Design review of a minibinder against MutH

The starting design is a helical minibinder of 72 residues that lays its second helix and the following loop against MutH, a DNA mismatch repair protein from Escherichia coli.

Target sequence: SQPRPLLSPPETEEQLLAQAQQLSGYTLGELAALVGLVTPENLKRDKGWIGVLLEIWLGASAGSKPEQDFAALGVELKTIPVDSLGRPLETTFVCVAPLTGNSGVTWETSHVRHKLKRVLWIPVEGERSIPLAQRRVGSPLLWSPNEEEDRQLREDWEELMDMIVLGQVERITARHGEYLQIRPKAANAKALTEAIGARGERILTLPRGFYLKKNFTSALLARHFLIQ

Starting design: MTLEEKVKLAFKVVKEKLKKDGKANDIAYVYIFVVGFQNMTAKEKVDYLYDYAKKIGLTEEEIEEGIKRFAQ

Backbone model:
């Protein structure tokens, strides 16, 4: 039978996951048509489109609100574009990286830890050779960091934050961090923001975001489905 | 053998190959896009598993031989 979108937020993680599982195997075009959306040719002008589509299907709040996508459950929705062997194609955005005002912030109070506390992951076909409308939604998983994942994410976060507070933000590269990295946000971000320079002075630099590296998302997918 | 049974056996063949190649982490990808799909027939799953097995280096004969072995 044909799936139907949830008209209100799910009340339990079981309901959320069951709804997400019903979407598996459908293409983005099929899901869009069923809710009256037109699938764009590409994501250049609609970079959040997949997220909006899935939010509609899962009964989440629309838009870029500061709260979690499923606030009553404390769950964030994140997609993972994958290749024809199911390997992640991209890093995964977590949150803005604050470049100032970080005195007294710890891993336990960090936005990164908060955003990663409970995640609904939805893999999606992401090969450029597949038209957007024909890309399929994969099997979802609900996830929280295990002890080893949390330990490594903490170590990465502390290393990166130390560089920011010591005025080394512009020296941060993809080599820093095992699983977590800092990158400039979006190629079109033209507004500069304040950061700490090498002598403690105010400097202007591109905004930064925290991202999960592909090896992290690859490993969590493997671990979760290994026992299947 | 039913097609549903063949899905399970073909998946075992793929898992065996991935483990032998030191790529056990890739097992989840096959589940995500084949075994776990709610909107896919057993025939489509078998066809996908054969294609995936070939991409990771198995011949069709090796796939059939593995299925027969796990069926016992």
């Amino acid at each position: 039978s044909q799936p139907r979108p949830l008209l209100s937020p799910p009340e339990t993680e079981e309901q959320l996951l069951a709804q997400a599982q019903q979407l598996s195997g459908y293409t983005l075009g099929e899901l869009a048509a069923l809710v009256g959306l037109v699938t764009p040719e590409n994501l250049k002008r609609d970079k959040g489109w997949i997220g909006v589509l899935l939010e509609i299907w899962l009964g989440a709040s629309a838009g870029s609100k500061p709260e979690q996508d499923f606030a009553a459950l404390g769950v964030e929705l994140k997609t993972i574009p994958v290749d024809s062997l199911g390997r992640p194609l991209e890093t995964t955005f977590v949150c803005v990286a604050p470049l100032t005002g970080n005195s007294g912030v710890t891993w336990e109070t960090s936005h990164v830890r908060h955003k990663l506390k409970r995640v609904l992951w939805i893999p999606v076909e992401g090969e450029r050779s597949i038209p957007l409308a024909q890309r399929r939604v994969g099997s979802p998983l609900l996830w929280s960091p295990n002890e080893e994942e949390d330990r490594q994410l903490r170590e990465d976060w502390e290393e990166l934050m130390d560089m920011i507070v010591l005025g080394q933000v512009e020296r941060i590269t993809a080599r820093h961090g095992e699983y977590l990295q800092i990158r400039p946000k979006a190629a079109n971000a033209k507004a500069l923001t304040e950061a700490i320079g090498a002598r403690g002075e105010r400097i202007l630099t591109l905004p930064r975001g925290f991202y999960l590296k592909k090896n992290f998302t690859s490993a969590l997918l493997a671990r979760h489905f290994l026992i299947q | 053998m039913t097609l549903e049974e063949k899905v399970k056996l073909a998946f075992k063949v793929v898992k065996e190959k991935l483990k032998k190649d030191g790529k056990a982490n890739d097992i989840a990808y096959v589940y995500i896009f084949v075994v776990g799909f709610q909107n896919m027939t057993a025939k489509e799953k078998v066809d996908y598993l054969y294609d995936y097995a070939k991409k990771i280096g198995l011949t069709e004969e090796e796939i059939e031989e593995g299925i027969k072995r796990f069926a016992q």

The binder's Ala28, Tyr31, Ile32 and Phe33 cover a largely nonpolar target surface that includes Pro123, Leu221 and Phe225. Its Asp26 pairs with target Arg87, and its loop follows target Ser24 to Tyr26. All structures and outcomes here come from computation, and none has been measured. Each variant is compared with the incumbent, the best design so far.

Incorporating asparagine in place of Asp26, tryptophan in place of Ala28 and asparagine in place of Tyr31 is predicted to reduce affinity. The original residues supply the salt bridge and pack against target Leu221, Phe225 and Gln228. The variant cannot be placed reliably, so crowding by tryptophan is only a guess. The starting design stays.

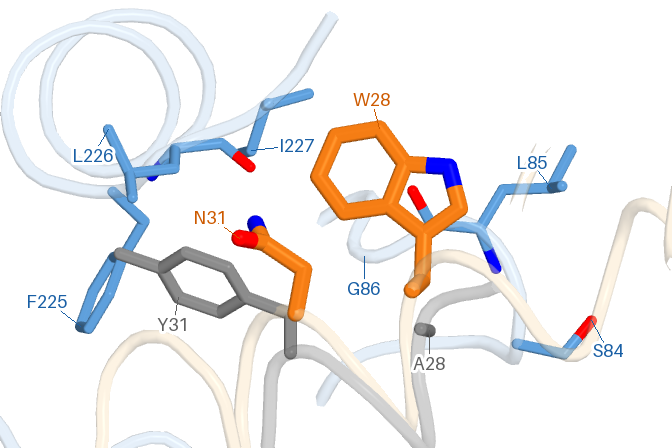
Tryptophan in place of Ala28 and asparagine in place of Tyr31 near target Leu85 and Phe225, with the old binder overlaid on the new pose, old side chains gray, new ones orange and target residues blue. Dashes in these pictures mark polar contacts in a single prediction; the text follows the consensus of the predictions, so the two can differ.

Here is the call for leucine in place of Lys19, alanine in place of Ile32 and lysine in place of Asn39: predicted binding is sharply up. Leu19 gives the first helix a new hydrophobic contact with target Leu226, and Lys39 adds a salt bridge to target Glu30. Ala32 sheds some packing but keeps its backbone hydrogen bonds to target Ser139. Any of these could contribute, and all three are carried forward.

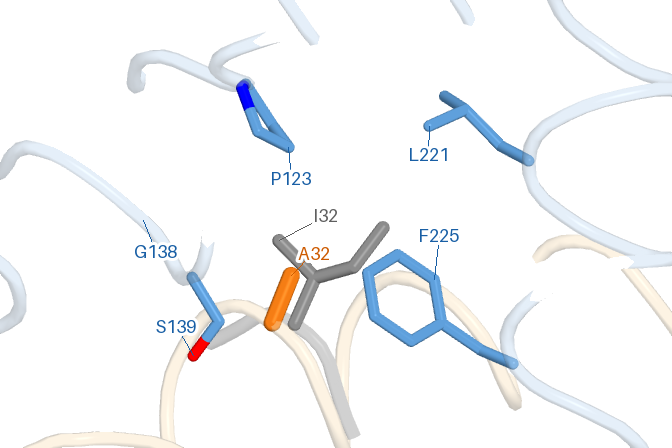
Alanine in place of Ile32, beside target Pro123, Ser139 and Phe225.

What happens to modelled binding with serine in place of Phe37 is that it goes up. The phenyl ring lies against target Ser24, Gly25 and Arg136, whereas serine only grazes the first two. Although some other contacts also lapse, binder Asn25 and Asp26 gain contacts with target Gly86 and Leu85, so less bulk in the loop may let the helix seat better. This variant becomes the incumbent.

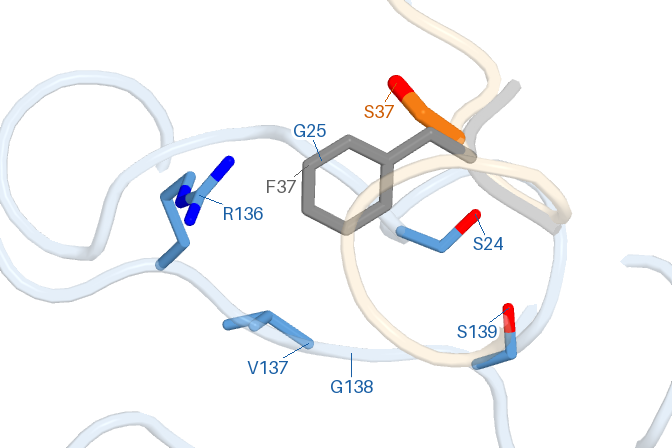
Serine in place of Phe37, near target Ser24, Gly25 and Arg136.

Arginine in place of Lys39 leaves predicted binding essentially unchanged. Both loop residues rest on target Gly25 and Tyr26 and pair with Glu30, suggesting that either positive side chain serves. Lysine stays.

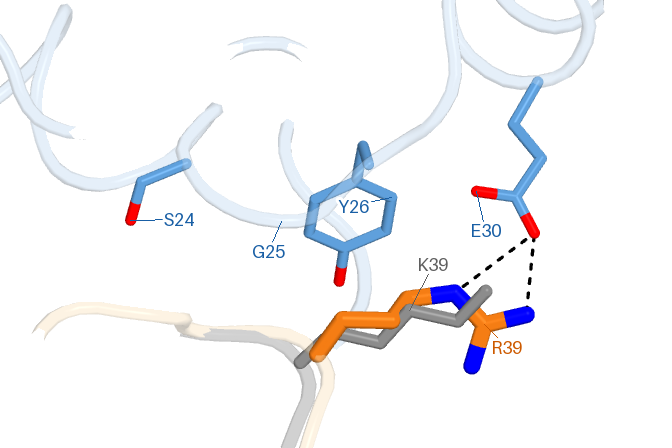
Arginine in place of Lys39, with target Gly25, Tyr26 and Glu30.

Incorporating arginine in place of Asn25 is expected to reduce affinity. Early in the second helix, asparagine hydrogen bonds to the backbones of target Gly86 and Ser218. Arginine retains a bond to Ser218 but loses those backbone bonds and lies along target Ala219 and Ala222. It is probably too long to make the same bridge, and is not kept.

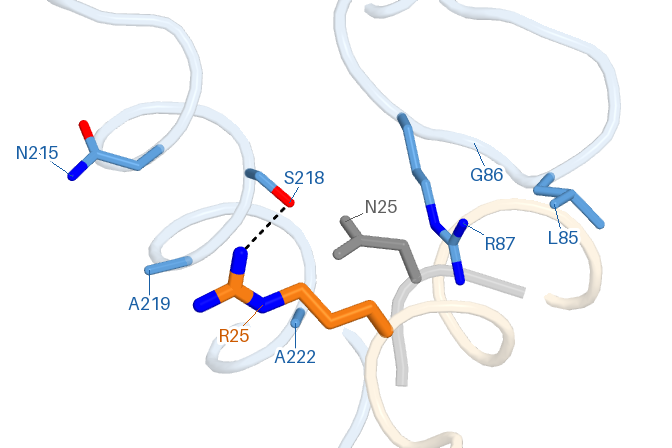
Arginine in place of Asn25, among target Gly86, Ser218 and Ala222.

For tryptophan in place of Lys15, methionine in place of Ala24 and threonine in place of Ala32, the call is that computed binding is down. Tryptophan forfeits lysine's hydrogen bonds to the backbone of target Leu226 and Gln228. Met24 adds packing on target Ala222 and Leu226, as Thr32 does on Pro123 and Gly138, while binder Leu19 loses its contact. The cost cannot be assigned to one mutation, and the incumbent stands.

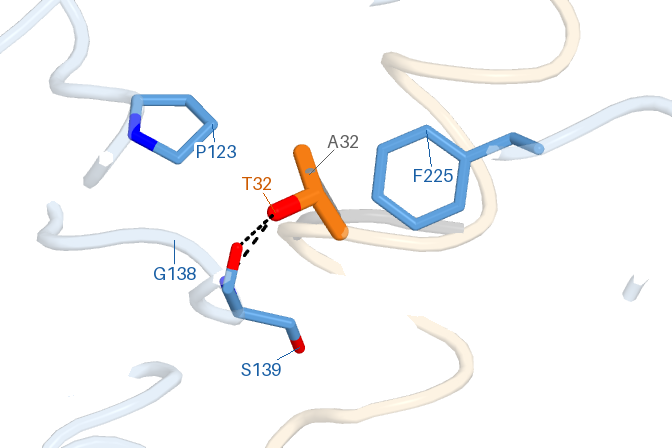
Threonine in place of Ala32, beside target Pro123, Gly138 and Ser139.

With histidine in place of Gln38, predicted binding stays about where it is. Histidine gives up packing on target Gln21 but preserves the contact with Gln22 and the hydrogen bonds to Ser24. Those bonds use the binder's backbone, which may explain the tolerance. Glutamine is retained.

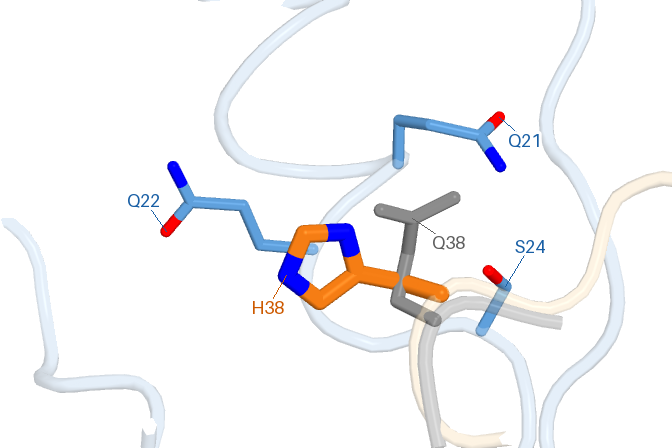
Histidine in place of Gln38, with target Gln21, Gln22 and Ser24.

Phenylalanine in place of Tyr29 slightly strengthens modelled binding to the target. Removing the hydroxyl ends hydrogen bonds to target Glu125 and Arg136, while the ring stays on target Ser84 and Gly86 and picks up Asp83. Perhaps those bonds did not repay the cost of stripping water from the hydroxyl. Phe29 joins the incumbent.

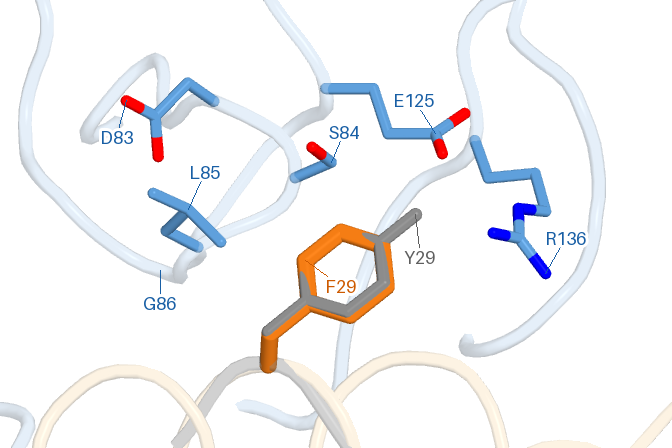
Phenylalanine in place of Tyr29, near target Asp83, Ser84, Glu125 and Arg136.

Incorporating isoleucine in place of Ala32, aspartate in place of Ser37 and arginine in place of Gln38 is predicted to reduce affinity greatly. Isoleucine adds packing on target Pro123 and Gly138, and arginine keeps glutamine's contacts, but binder Asn25 loses hold of target Gly86. Aspartate brings a charge near target Ser24 and Ser139 without forming a salt bridge, which may be costly. None is adopted.

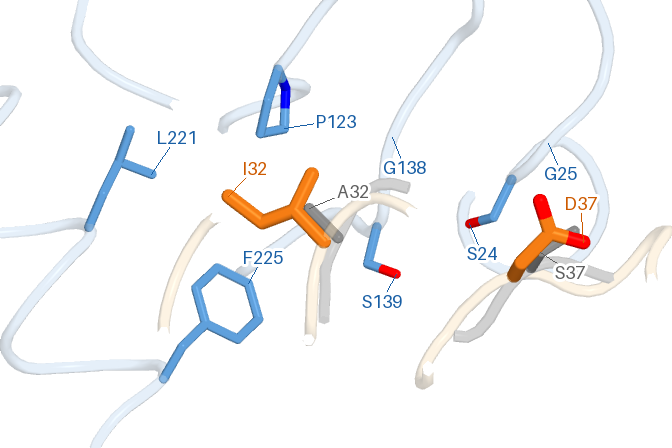
Isoleucine in place of Ala32 and aspartate in place of Ser37, with target Ser24, Pro123 and Ser139.

Here is the call for isoleucine in place of Ala32, asparagine in place of Ser37 and arginine in place of Gln38: expected binding is down. Asn37 only brushes the surface, Arg38 hydrogen bonds to target Gln21, and binder Asn25 loses its bonds to the target backbone. The incumbent remains. Only position 37 differs from the preceding variant, so the milder loss suggests that a neutral residue suits it better than an acidic one.

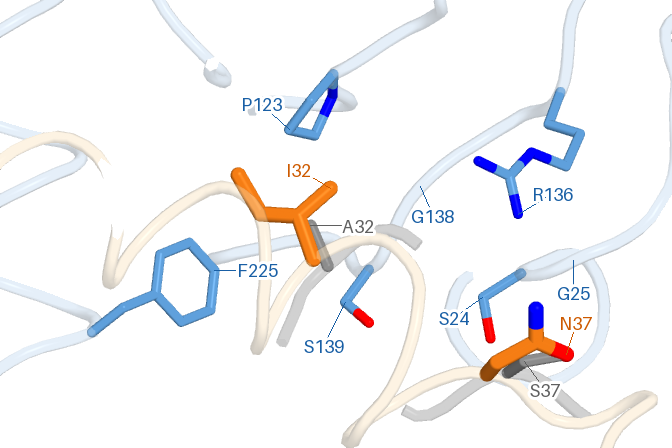
Isoleucine in place of Ala32 and asparagine in place of Ser37, with target Pro123, Arg136 and Ser139.

What happens to computed binding with glutamine in place of Asp26 is that it stays roughly put. In the incumbent, aspartate no longer pairs with target Arg87. It packs against target Leu85 and bonds to it backbone to backbone, as glutamine also does, so the charge appears dispensable. Aspartate stays.

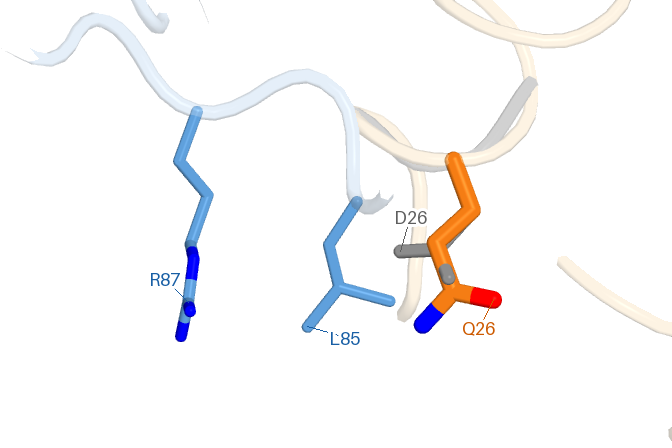
Glutamine in place of Asp26, beside target Leu85 and Arg87.

Combining methionine in place of Ile27, histidine in place of Tyr31 and histidine in place of Gly36 severely weakens predicted binding. Met27 gains packing on target Phe225 and Leu226, while His31 trades contact with target Ser139 for a bond to the Phe225 backbone. His36 puts a ring against those same two residues where glycine has no side chain. Crowding could explain why binder Lys15 and Asn25 lose contacts, but no mutation is isolated. All three are dropped.

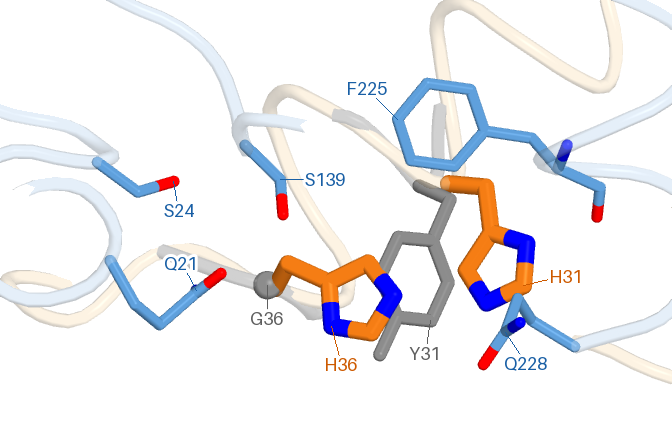
Histidines in place of Gly36 and Tyr31, near target Ser139, Phe225 and Gln228.

Incorporating isoleucine in place of Ala32 alone is expected to reduce affinity. The larger side chain reaches target Pro123 and Gly138, yet binder Asn25 loses its bonds to the backbones of target Gly86 and Ser218. Bulk where the two chains approach so closely seems to shift the helix at the expense of contacts farther along. Alanine is kept.

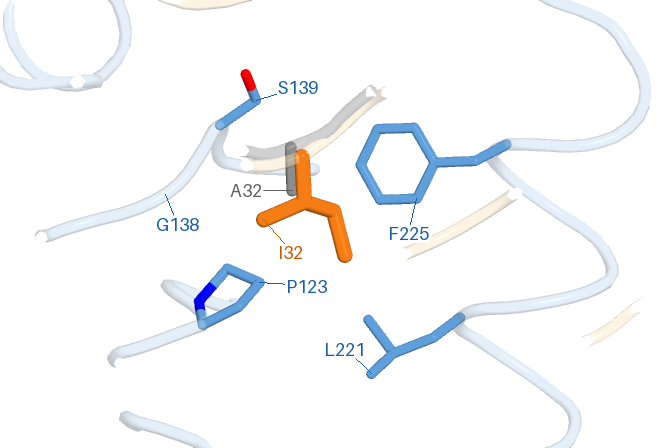
Isoleucine in place of Ala32, with target Pro123, Gly138 and Phe225.

For isoleucine in place of Asn25, the call is that modelled binding is far down. Isoleucine touches target Arg87, Ser218 and Ala222, but its side chain cannot hydrogen bond, and neighbouring binder Asp26 comes away from target Leu85. As with arginine, losing the short polar bridge is the likely cause. The incumbent holds.

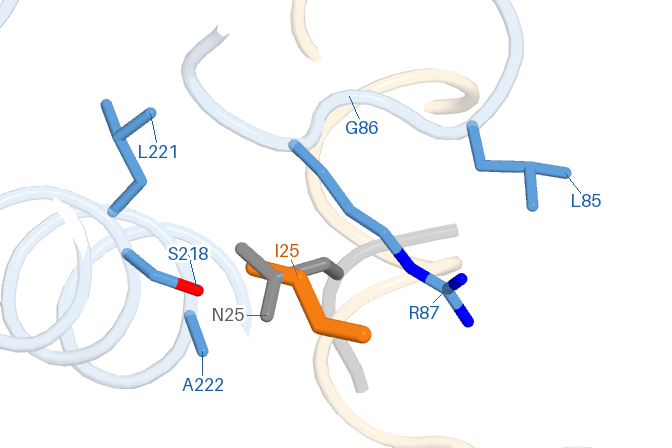
Isoleucine in place of Asn25, among target Gly86, Arg87 and Ser218.

With arginine in place of Gln38, predicted binding hardly moves. Packing on target Gln21 and Gln22 and the backbone bond to Ser24 all persist, and glutamine stays. This suggests that the earlier combinations containing Arg38 suffer mainly from their mutations at positions 32 and 37.

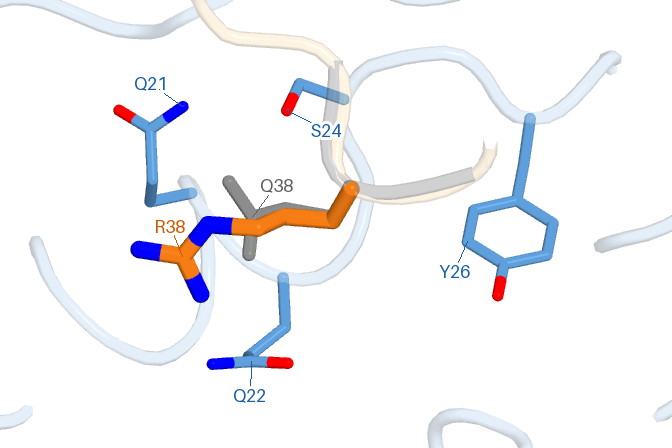
Arginine in place of Gln38, beside target Gln21, Gln22 and Ser24.

Together, asparagine in place of Phe11, histidine in place of Phe29 and asparagine in place of Ala32 greatly weaken computed binding. His29 bonds to the backbone of target Ser84 but leaves Asp83 and Gly86, and Asn32 sets a polar group against nonpolar target Pro123 and Phe225. Phe11, in the first helix, only skims the target and Asn11 makes no lasting contact, so any effect there may involve the binder's own fold. The causes cannot be separated, and the variant is set aside.

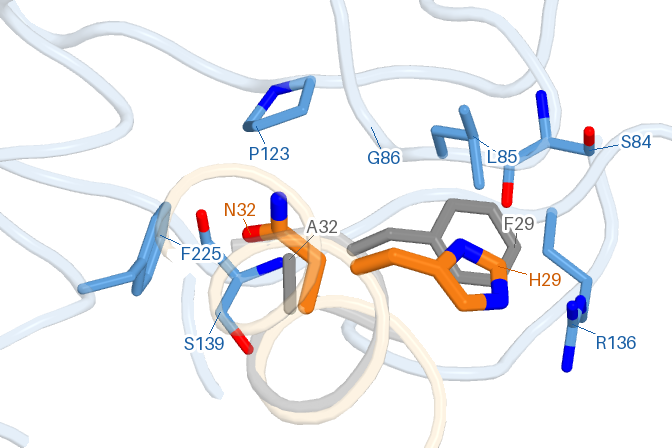
Asparagine in place of Ala32 and histidine in place of Phe29, with target Ser84, Pro123 and Phe225.

The best design overall carries Leu19, Phe29, Ala32, Ser37 and Lys39. It is predicted to bind far better than the start, and its interface is modelled with confidence.

Final design: MTLEEKVKLAFKVVKEKLLKDGKANDIAFVYAFVVGSQKMTAKEKVDYLYDYAKKIGLTEEEIEEGIKRFAQ

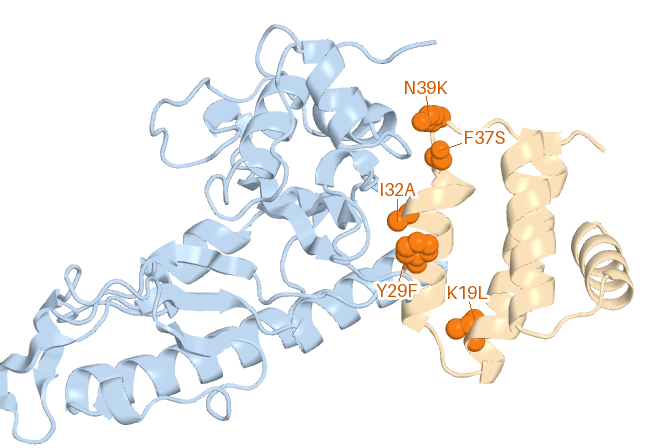
The final complex, with the target pale blue, the binder pale orange and side chains that differ from the start as orange spheres.

The predictions favor a binder whose second helix sits close to MutH, with Ala28, Tyr31 and Phe33 covering the surface around target Pro123, Leu221 and Phe225. Single mutations support asparagine at binder position 25 to bridge target Gly86 and Ser218, a small alanine at 32 beside target Ser139, a small neutral serine at 37 and, slightly, phenylalanine over tyrosine at 29. The favored design also sets Lys15 and Leu19 against target Leu226, keeps Gly36 and offers target Glu30 a positive side chain at 39, though these features are only added or removed in combinations. Positions 26 and 38 bond through their backbones and tolerate the replacements tried. The predictions argue against long or hydrophobic residues at 25, bulk at 32, and an aromatic ring or negative charge at 37, even where the replacement touches more of the target.